Target, bacterial PTS system fructose subfamily transporter subunit IIA: MIGIIVTGHGSFATGITSGLKLLAGETEYYEAVDFLPEDSVEALTEKLLRAVEALSGLEGILILTDIAGGSPFNVSLKLKLTRTEAIEVIGGTNLPVLLEAYLSRAMYEGAGTPSGQHAAEKDESPDGLRKGNVAGLADAACEAGKGQLVVYVPSVDDGEDEFEE

Starting antibody Fv: VH: EVQLVESGGGLVKPGGSLKLSCTASGFNFDHYGMSWVRQTPEKRLEWVAFINPDGSKKYYPDTVKGRFTISRDNAENTLYLQMSSLKSEDTAIYYCARSTARSMDYWGLGTTLTVSS VL: DIQMTQSPSSLSASLGGRVTITCKASQDIKKFVAWYQHKPGKGPRLLIHYALMLHPGIPSRFSGSGSGRDYSFSISNLEPEDVATYYCLQLYGPWSFGAGTKLELK

Predicted complex (target, then binder):
Amino acid sequence: MIGIIVTGHGSFATGITSGLKLLAGETEYYEAVDFLPEDSVEALTEKLLRAVEALSGLEGILILTDIAGGSPFNVSLKLKLTRTEAIEVIGGTNLPVLLEAYLSRAMYEGAGTPSGQHAAEKDESPDGLRKGNVAGLADAACEAGKGQLVVYVPSVDDGEDEFEE
Amino acid sequence: EVQLVESGGGLVKPGGSLKLSCTASGFNFDHYGMSWVRQTPEKRLEWVAFINPDGSKKYYPDTVKGRFTISRDNAENTLYLQMSSLKSEDTAIYYCARSTARSMDYWGLGTTLTVSS
Amino acid sequence: DIQMTQSPSSLSASLGGRVTITCKASQDIKKFVAWYQHKPGKGPRLLIHYALMLHPGIPSRFSGSGSGRDYSFSISNLEPEDVATYYCLQLYGPWSFGAGTKLELK
């Protein structure tokens, strides 16, 4: 299983999680970490470390942050670069990003014994377990999120059509 | 632009074998699951096979299990379906599709398999 | 296995009108439903996923709803290009399609 951490300024993490719960029900292997006005960056770092530890032993962790370059993003990148867990970090999270990441995790889990057509890949763990493809999950989630950022525009071409598909 | 192009369809006798290919472009192929879906002459759609992004997990319905093998070559952005012990019921248009947990979001135009004496 | 009962099998409706197609699953499928449009000579086209979400590029006159076992798909302001066969797909268990609904204009 790949774990998910959501983090952002104010109540971003708990707020967007409420939207996820409405659509997908109770969350599993999932941590929400708010960067509250009273938090220092050091307090945020401790909160994120506790969230990573709560998800330890999983095949990987995807950290979804509100703003690329903000403190939640930068602390998460530091965790990715300094820890041994397989961690990926997204900036600019919206609800479709979170929903795709949460619902598609099983598709990106590592395999035990491959069923034959696994393209010569080797498990990196000593006991033959494979780490999850967290980078693949992150890319798919980002694509889904970008696809849902739309402004309604009537069909515009050289003809008289009102809508273009 | 996401593109999926199937090939390798044709006429085969019952009991025969055929390998379909699907070439992909416009996305990170190794980051997505892939599927084969067929449309029967009765216009029903039937899922036939699924393979996860790294190829480590494969799933089939009972109707083709043991006869069909899905595979992928991520270096060549190509999906395959090896079919054996073909039956007249396997006659269909075969589509490859990019798969997420929530949908098969992009499809090719299909390639036709006819299994006939 | 999960069975998807799609109704009706065919529809006839007027331009500018509204149609609704339903799919009932044999068990709770947790909104893992997609809706497709299929025209002869083309690949199926994804319209709606996760019961309610428009696929990018799909006009907002297409909509989906539902939960549990009961799901609906609607087209408003019908246009000539909407003549097609429509399918639901469940992705909660081993994937299965509804039988399809052929839409024609009066």
């Amino acid at each position: 299983m790949i774990g998910i951490i959501v983090t952002g300024h104010g109540s971003f993490a708990t707020g967007i999680t409420s939207g996820l719960k409405l659509l997908a029900g109770e969350t599993e292997y999932y941590e929400a970490v708010d960067f509250l006005p009273e938090d220092s960056v050091e307090a945020l770092t401790e909160k994120l470390l506790r969230a990573v530890e709560a998800l330890s032993g999983l095949e990987g962790i995807l950290i979804l942050t509100d703003i690329a370059g903000g403190s939640p993003f930068n602390v998460s990148l530091k965790l990715k670069l300094t820890r041994t867990e397989a961690i990926e970090v997204i900036g600019g999270t919206n609800l479709p990003v979170l929903l795709e990441a949460y619902l598609s995790r099983a598709m990106y889990e590592g395999a035990g014994t491959p069923s034959g057509q696994h393209a010569a890949e080797k498990d990196e763990s000593p006991d033959g377990l494979r780490k999850g493809n967290v980078a693949g999950l992150a890319d798919a989630a980002c694509e889904a999120g970008k696809g849902q950022l739309v402004v309604y525009v009537p069909s515009v071409d050289d003809g008289e059509d009102e809508f273009e598909e | 632009e996401v593109q999926l192009v199937e090939s390798g369809g044709g006429l085969v006798k019952p009991g025969g074998s055929l390998k379909l290919s699907c070439t992909a472009s416009g996305f990170n192929f190794d980051h997505y699951g892939m599927s084969w879906v067929r449309q029967t002459p009765e216009k029903r759609l039937e899922w036939v096979a699924f393979i996860n992004p790294d190829g480590s997990k494969k799933y089939y319905p009972d109707t083709v299990k043991g006869r069909f093998t899905i595979s992928r070559d991520n270096a060549e952005n190509t999906l395959y379906l090896q079919m054996s012990s073909l039956k007249s019921e396997d006659t269909a248009i075969y589509y490859c599709a990019r798969s997420t947990a929530r949908s098969m979001d992009y499809w090719g135009l299909g390639t036709t398999l006819t299994v006939s004496s | 296995d999960i069975q998807m009962t799609q109704s009706p099998s065919s529809l006839s409706a007027s331009l500018g009108g509204r149609v609704t197609i339903t799919c009932k699953a044999s068990q709770d499928i947790k909104k893992f439903v997609a809706w497709y449009q299929h025209k002869p000579g083309k690949g199926p086209r994804l319209l709606i996923h996760y019961a309610l979400m428009l696929h990018p590029g799909i006009p907002s006159r297409f909509s989906g709803s539902g939960s549990g076992r009961d799901y609906s798909f609607s087209i408003s302001n019908l246009e000539p290009e909407d003549v097609a066969t429509y399918y639901c797909l469940q992705l909660y268990g081993p994937w299965s399609f509804g039988a399809g609904t052929k839409l024609e204009l009066k």

The site was largely helical, with a hydrophobic stretch (Leu99, Leu103, Met107, Tyr108), several acidic residues (Glu100, Asp139, Glu143) and a loop at Glu109 to Ala111. Antibody residues are marked heavy or light and numbered sequentially along each chain; unmarked residues belong to the target. All structures and binding outcomes here were computed, and none came from an assay. Each trial mutated the baseline, the best design up to that point.

## Trial 1

Predicted affinity after heavy His31Arg and heavy Asp54Ser fell below the baseline's. In CDR-H1, heavy Arg31 turned a hydrogen bond with Asp139 into a salt bridge and retained the histidine's other contacts. In CDR-H2, heavy Ser54 gave up a marginal contact with Arg130. The pose shifted, and these contacts did not explain the decline.

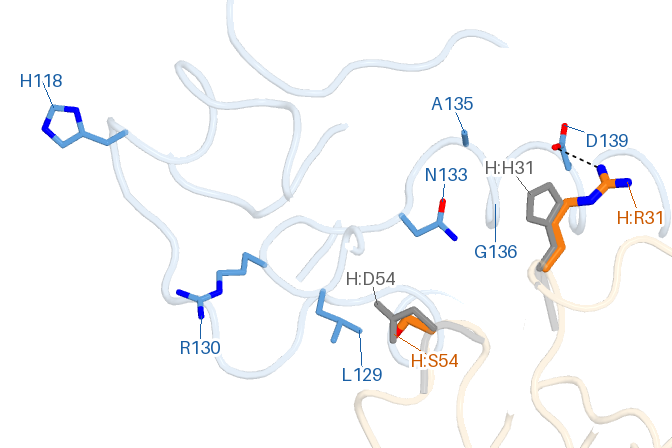
Heavy His31Arg and Asp54Ser near Arg130 and Asp139, with old side chains gray, new ones orange and target residues blue. These views use one predicted model apiece and draw its polar contacts as dashes; the text goes by what most predictions agree on, which may be fewer bonds.

## Trial 2

With heavy Asp54Lys and light Pro56Glu, engagement with the target likely faded. Heavy Lys54 reached Asn133 and hydrogen-bonded to the Lys131 backbone, while light Glu56 stayed against Gly147. However, the antibody moved, and Glu143 lost its hydrogen bond with heavy Tyr32 and its salt bridge with heavy Arg98, which may have outweighed the gains.

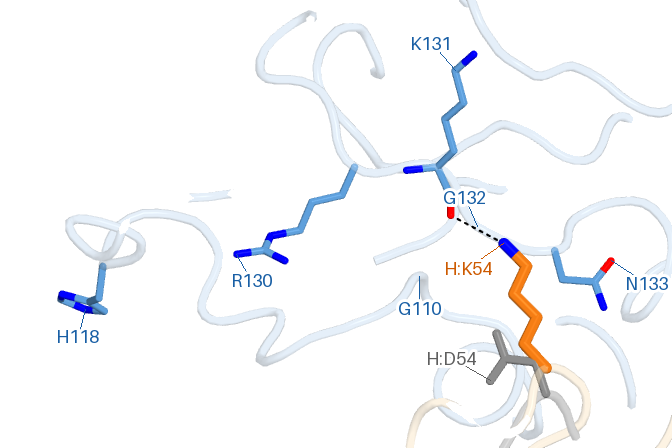
Heavy Asp54Lys near Arg130, Lys131 and Asn133.

## Trial 3

Heavy Lys58Arg left the antibody about equally potent in predicted binding and was not kept. The CDR-H2 lysine had no lasting target contact, and arginine only grazed Glu121 to Glu124, apparently too loosely for its charge to matter.

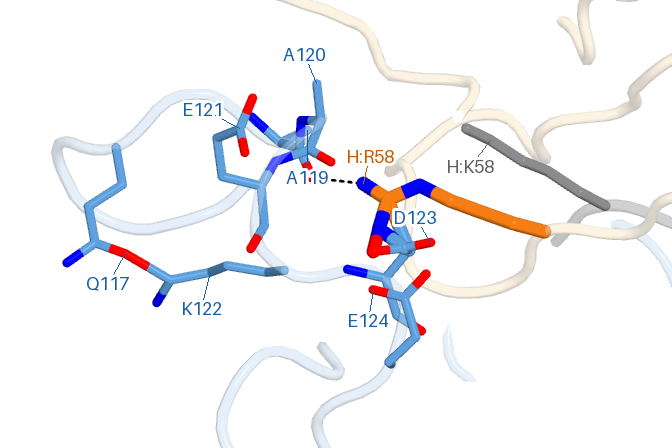
Heavy Lys58Arg beside the stretch from Glu121 to Glu124.

## Trial 4

The complex bearing heavy Gly33Pro and heavy Arg102Leu was likely tighter, and this variant became the baseline. Heavy Pro33 rested against Met107, which glycine had hardly reached. In CDR-H3, heavy Leu102 kept contact with Leu103 but gave up the salt bridge to Glu100. Met107 also gained heavy Ala101 as a neighbor and lost heavy Pro53. Nonpolar packing plausibly outweighed the lost ion pair, though neither mutation was tested alone.

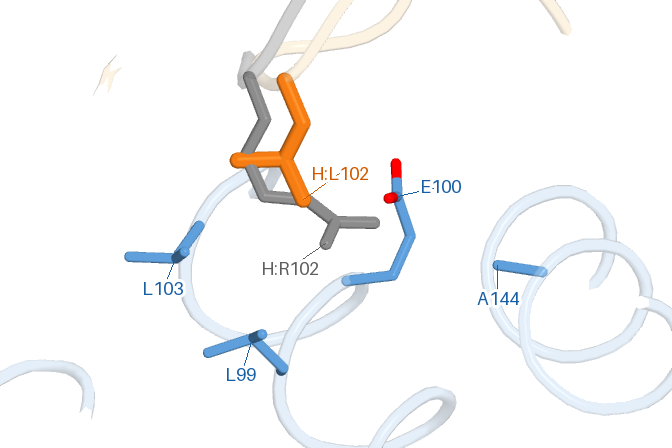
Heavy Arg102Leu near Leu99, Glu100 and Leu103.

## Trial 5

Modelled affinity after heavy His31Asn and light Tyr50Arg stood far below the baseline's. Heavy Asn31 preserved the hydrogen bonds to Asp139 and Tyr108 but no longer packed against Asp139. In CDR-L2, light Arg50 retained the Leu23 backbone hydrogen bond and the Leu103 contact, but lost the tyrosine's packing with Leu23 and Leu99. Putting a charge in place of a ring among these leucines may have been costly.

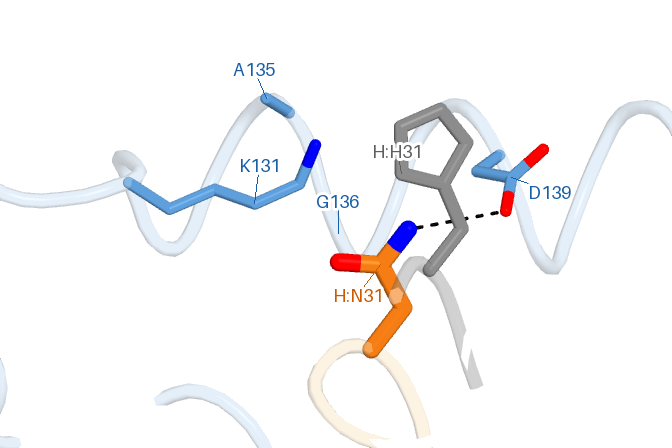
Heavy His31Asn near Gly136 and Asp139.

## Trial 6

The heavy Tyr32Arg variant's engagement with the target likely intensified, and it became the baseline. This CDR-H1 position stayed against Ala140, while its hydrogen bond to Glu143 became a salt bridge. A positive charge appeared to suit this acidic helix face.

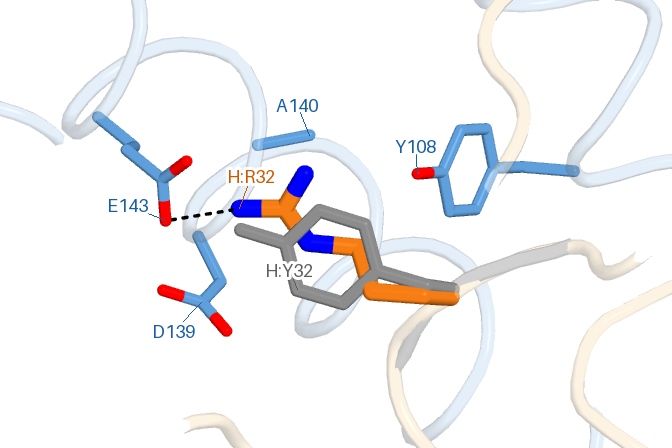
Heavy Tyr32Arg near Asp139, Ala140 and Glu143, with the previous antibody superposed on the new pose.

## Trial 7

Heavy Asn28Asp rendered the antibody less potent in predicted binding. The CDR-H1 asparagine had hydrogen-bonded to Asp139, whereas aspartate brought a second negative charge close to it. In the altered pose, heavy Arg32 gained a salt bridge to Asp139, but heavy His31 lost its packing there and its backbone hydrogen bond with Tyr108. Repulsion was the probable cause of the decline.

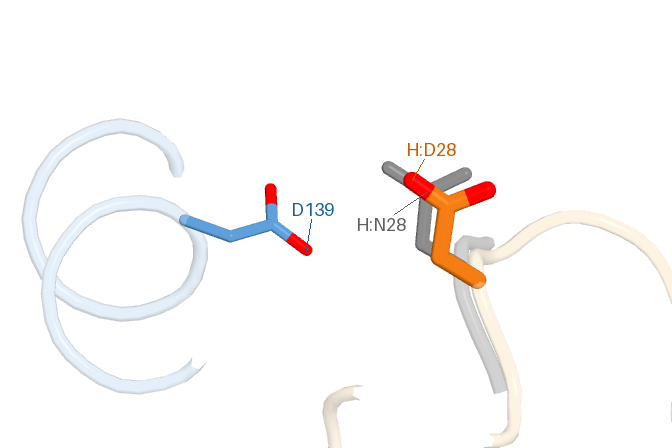
Heavy Asn28Asp beside Asp139.

## Trial 8

The complex bearing light Phe32Leu was likely about as tight as before, so the baseline stayed. Both side chains only brushed Leu103 from CDR-L1, suggesting that the ring contributed little. Light Lys31 lost its hydrogen bond to the Leu23 backbone, and light Met53 left Leu99, at no evident cost.

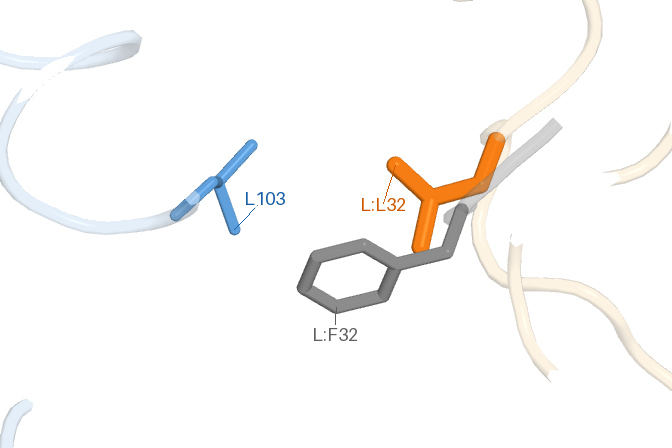
Light Phe32Leu beside Leu103.

## Trial 9

Computed affinity after heavy Lys57Arg, heavy Thr100Phe and light Trp95Pro dropped below the baseline's. Heavy Arg57 settled against Gly110 and Ala111, and heavy Phe100 against Glu100 and Ala144, where the old residues had made only faint contacts. However, the tryptophan's CDR-L3 contact with Met107 vanished, and heavy Ala101 left Ser104 and Met107 while gaining a backbone hydrogen bond to Glu100. Uncovering Met107 may have outweighed the new packing.

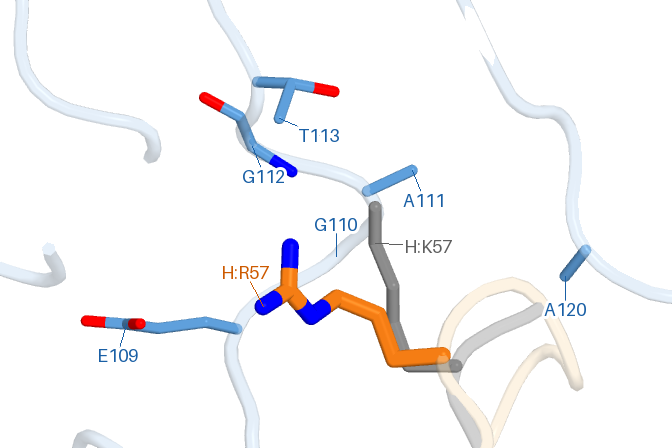
Heavy Lys57Arg near Glu109, Gly110 and Ala111.

## Trial 10

With heavy Lys57Arg alone, engagement likely remained steady, and the mutation was not kept. Arginine formed a salt bridge with Glu109, which lysine had only skimmed, while heavy His31 lost its backbone hydrogen bond with Tyr108. This suggested that the other mutations drove the decline in trial 9.

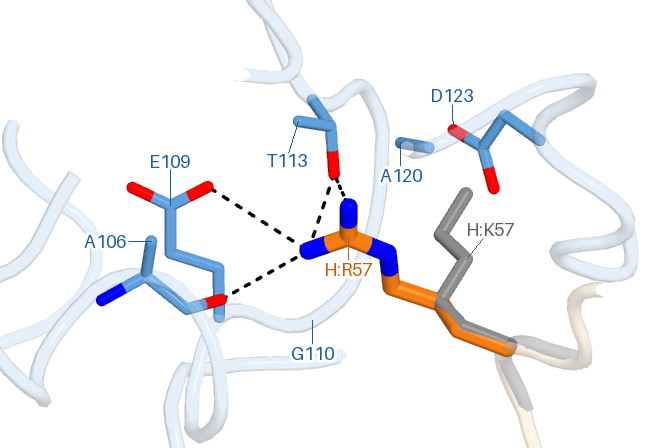
Heavy Lys57Arg near Glu109 and Gly110, with the previous antibody superposed on the new pose.

## Trial 11

Heavy Ser99Val, heavy Thr100Phe and light Lys31Ile together raised predicted binding potency and were carried forward. Heavy Val99 reached Met107, where serine had made no stable contact, and heavy Phe100 again lay against Glu100 and Ala144. Light Ile31 lost the lysine's hydrogen bond to Leu23 and only grazed Leu23 and Leu103.

As the pose changed, heavy Asp54 hydrogen-bonded to Asn133 and heavy Ala101 to Glu100, while heavy Asn28 and His31 lost contacts. Added hydrophobic packing from CDR-H3, this time with light Trp95 in place, plausibly explained the gain, but no mutation was isolated.

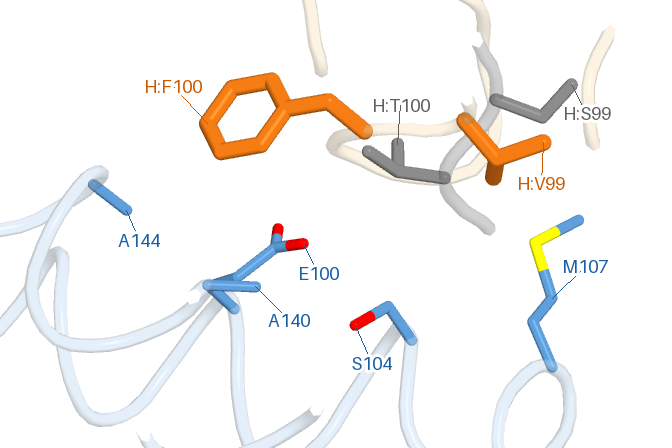
Heavy Thr100Phe and Ser99Val near Glu100, Met107 and Ala144.

## Trial 12

The complex bearing light Tyr50Arg and light Leu54Ala was likely far looser than the baseline's. Light Arg50 replaced a hydrogen bond to Glu100 with a salt bridge and touched Leu99 as well as Leu103. Light Ala54 kept the backbone hydrogen bond to Gln148. Heavy Phe100 moved from Glu100 toward Ala140 and Glu143, and heavy Leu102 left Ser104. Both this trial and trial 5 pointed to a need for the tyrosine, although each included another mutation.

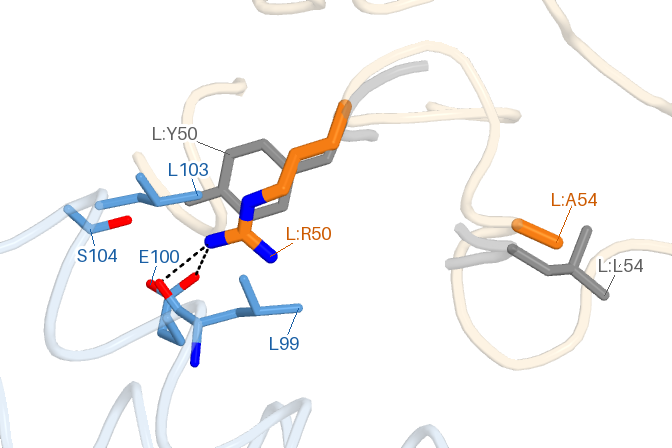
Light Tyr50Arg and Leu54Ala, with Leu99, Glu100, Leu103 and Ser104.

## Trial 13

Predicted affinity after heavy Asp30Ser and heavy Lys57Arg stood roughly level with the baseline's, and neither was kept. Heavy position 30 stayed clear of the target. Heavy Arg57 traded packing against Glu109 for a hydrogen bond to the Gly110 backbone, apparently an even exchange.

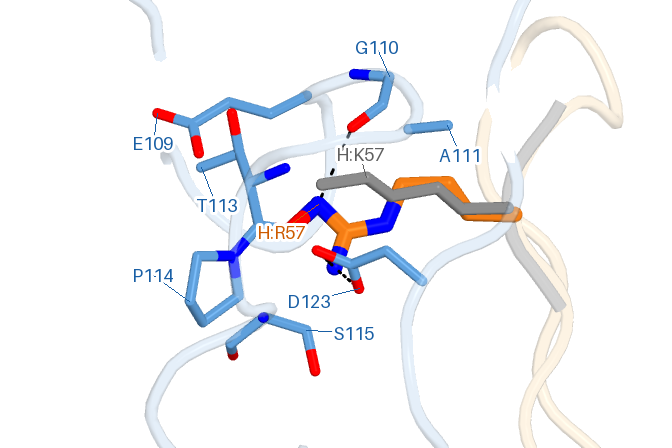
Heavy Lys57Arg along the loop from Glu109 to Ala111.

## Trial 14

With heavy Arg32Glu, heavy Lys57Arg and light Ile31Val, engagement likely faded sharply. Heavy Glu32 lost the Glu143 salt bridge and sat near the similarly charged Asp139. Heavy Arg98 also lost Glu143, and heavy Phe100 slid from Glu100 and Ala144 to Ala140. Heavy Arg57 behaved as in trial 13, and light Val31 shed only marginal contacts, leaving charge reversal as the likeliest cause.

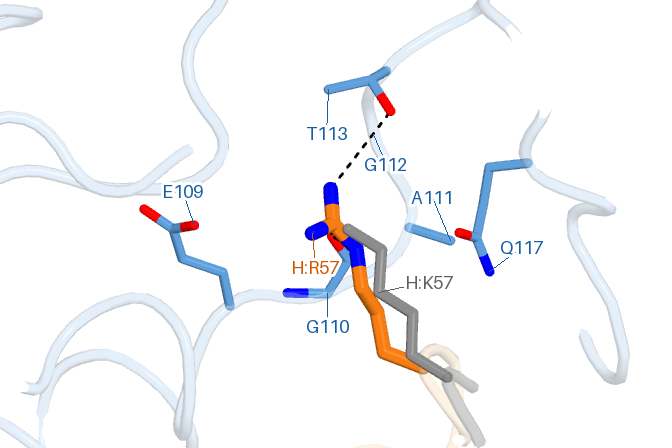
Heavy Lys57Arg near Gly110, Ala111 and Thr113.

## Trial 15

Heavy Asn52Pro, light Ile31Leu and light Leu54Asp lowered predicted binding potency. In CDR-H2, proline could not donate the asparagine's hydrogen bond to the Glu109 backbone and scarcely reached Met107. Light Leu31 remained peripheral, and light Asp54 kept the backbone bond to Gln148. The missing hydrogen bond offered one explanation, though the mutations were not separated.

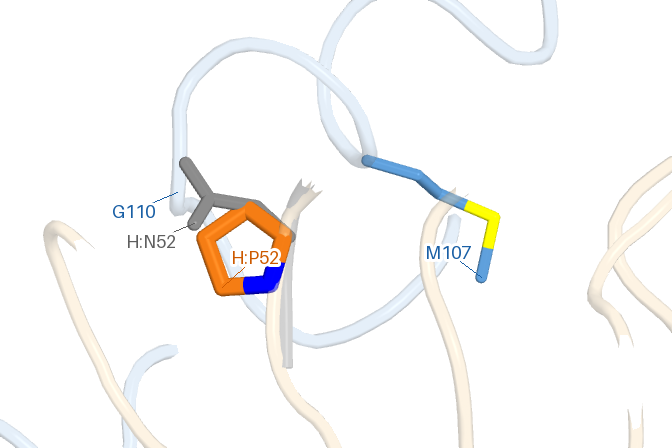
Heavy Asn52Pro near Met107 and Gly110, with the previous antibody superposed on the new pose.

## Trial 16

The complex bearing only heavy Lys57Arg was likely no tighter or looser than the baseline's, which was retained. Arginine again hydrogen-bonded to the Gly110 backbone and stayed against Gly110 and Ala111, but left Glu109. The loop seemed to accept either basic residue.

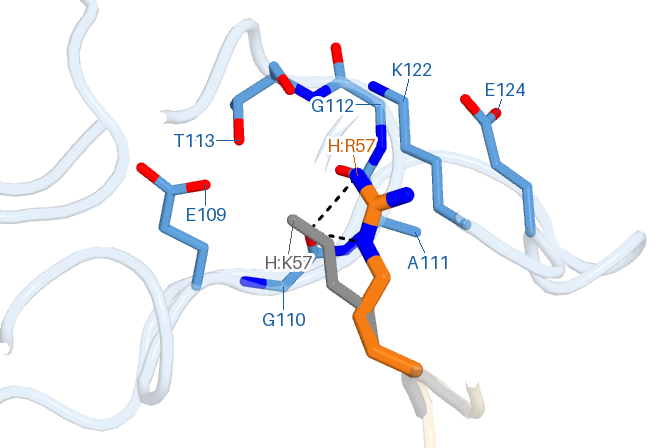
Heavy Lys57Arg near Glu109, Gly110 and Ala111, with the previous antibody superposed on the new pose.

## Best design

The best design came from trial 11 and carried heavy Tyr32Arg, Gly33Pro, Ser99Val, Thr100Phe and Arg102Leu, plus light Lys31Ile. It was predicted to bind far better than the starting antibody, and its interface was modelled with confidence.

Final sequence: VH: EVQLVESGGGLVKPGGSLKLSCTASGFNFDHRPMSWVRQTPEKRLEWVAFINPDGSKKYYPDTVKGRFTISRDNAENTLYLQMSSLKSEDTAIYYCARVFALSMDYWGLGTTLTVSS VL: DIQMTQSPSSLSASLGGRVTITCKASQDIKIFVAWYQHKPGKGPRLLIHYALMLHPGIPSRFSGSGSGRDYSFSISNLEPEDVATYYCLQLYGPWSFGAGTKLELK

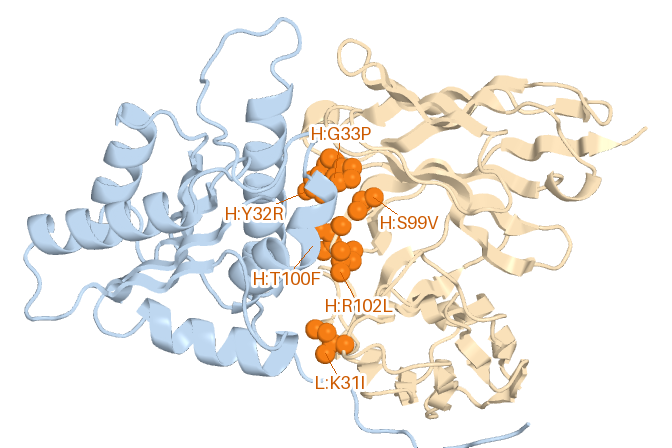
The final complex, with the target pale blue, the antibody pale orange and side chains that differ from the start as orange spheres.

## What the target wants

The predictions favored nonpolar side chains around Leu103 and Met107, supplied by heavy Pro33, Phe50, Val99 and Leu102 and light Trp95, with heavy Phe100 spanning Glu100 and Ala144. They also favored light Tyr50, whose ring covered Leu103 while it hydrogen-bonded to Glu100. At Glu143 they favored positive charge, from heavy Arg32 and Arg98. Hydrogen bonds from heavy His31, Asn52 and Asp54 and the light Leu54 backbone completed the interface.

The predictions argued against acidic residues at heavy 28 or 32, near Asp139. Less directly, they argued against arginine at light 50 and proline at light 95 or heavy 52. Conservative swaps at heavy 57, heavy 58 and light 32 made little difference. Of the mutations that added a salt bridge, only heavy Tyr32Arg came with a predicted gain, so a new ion pair alone was not enough.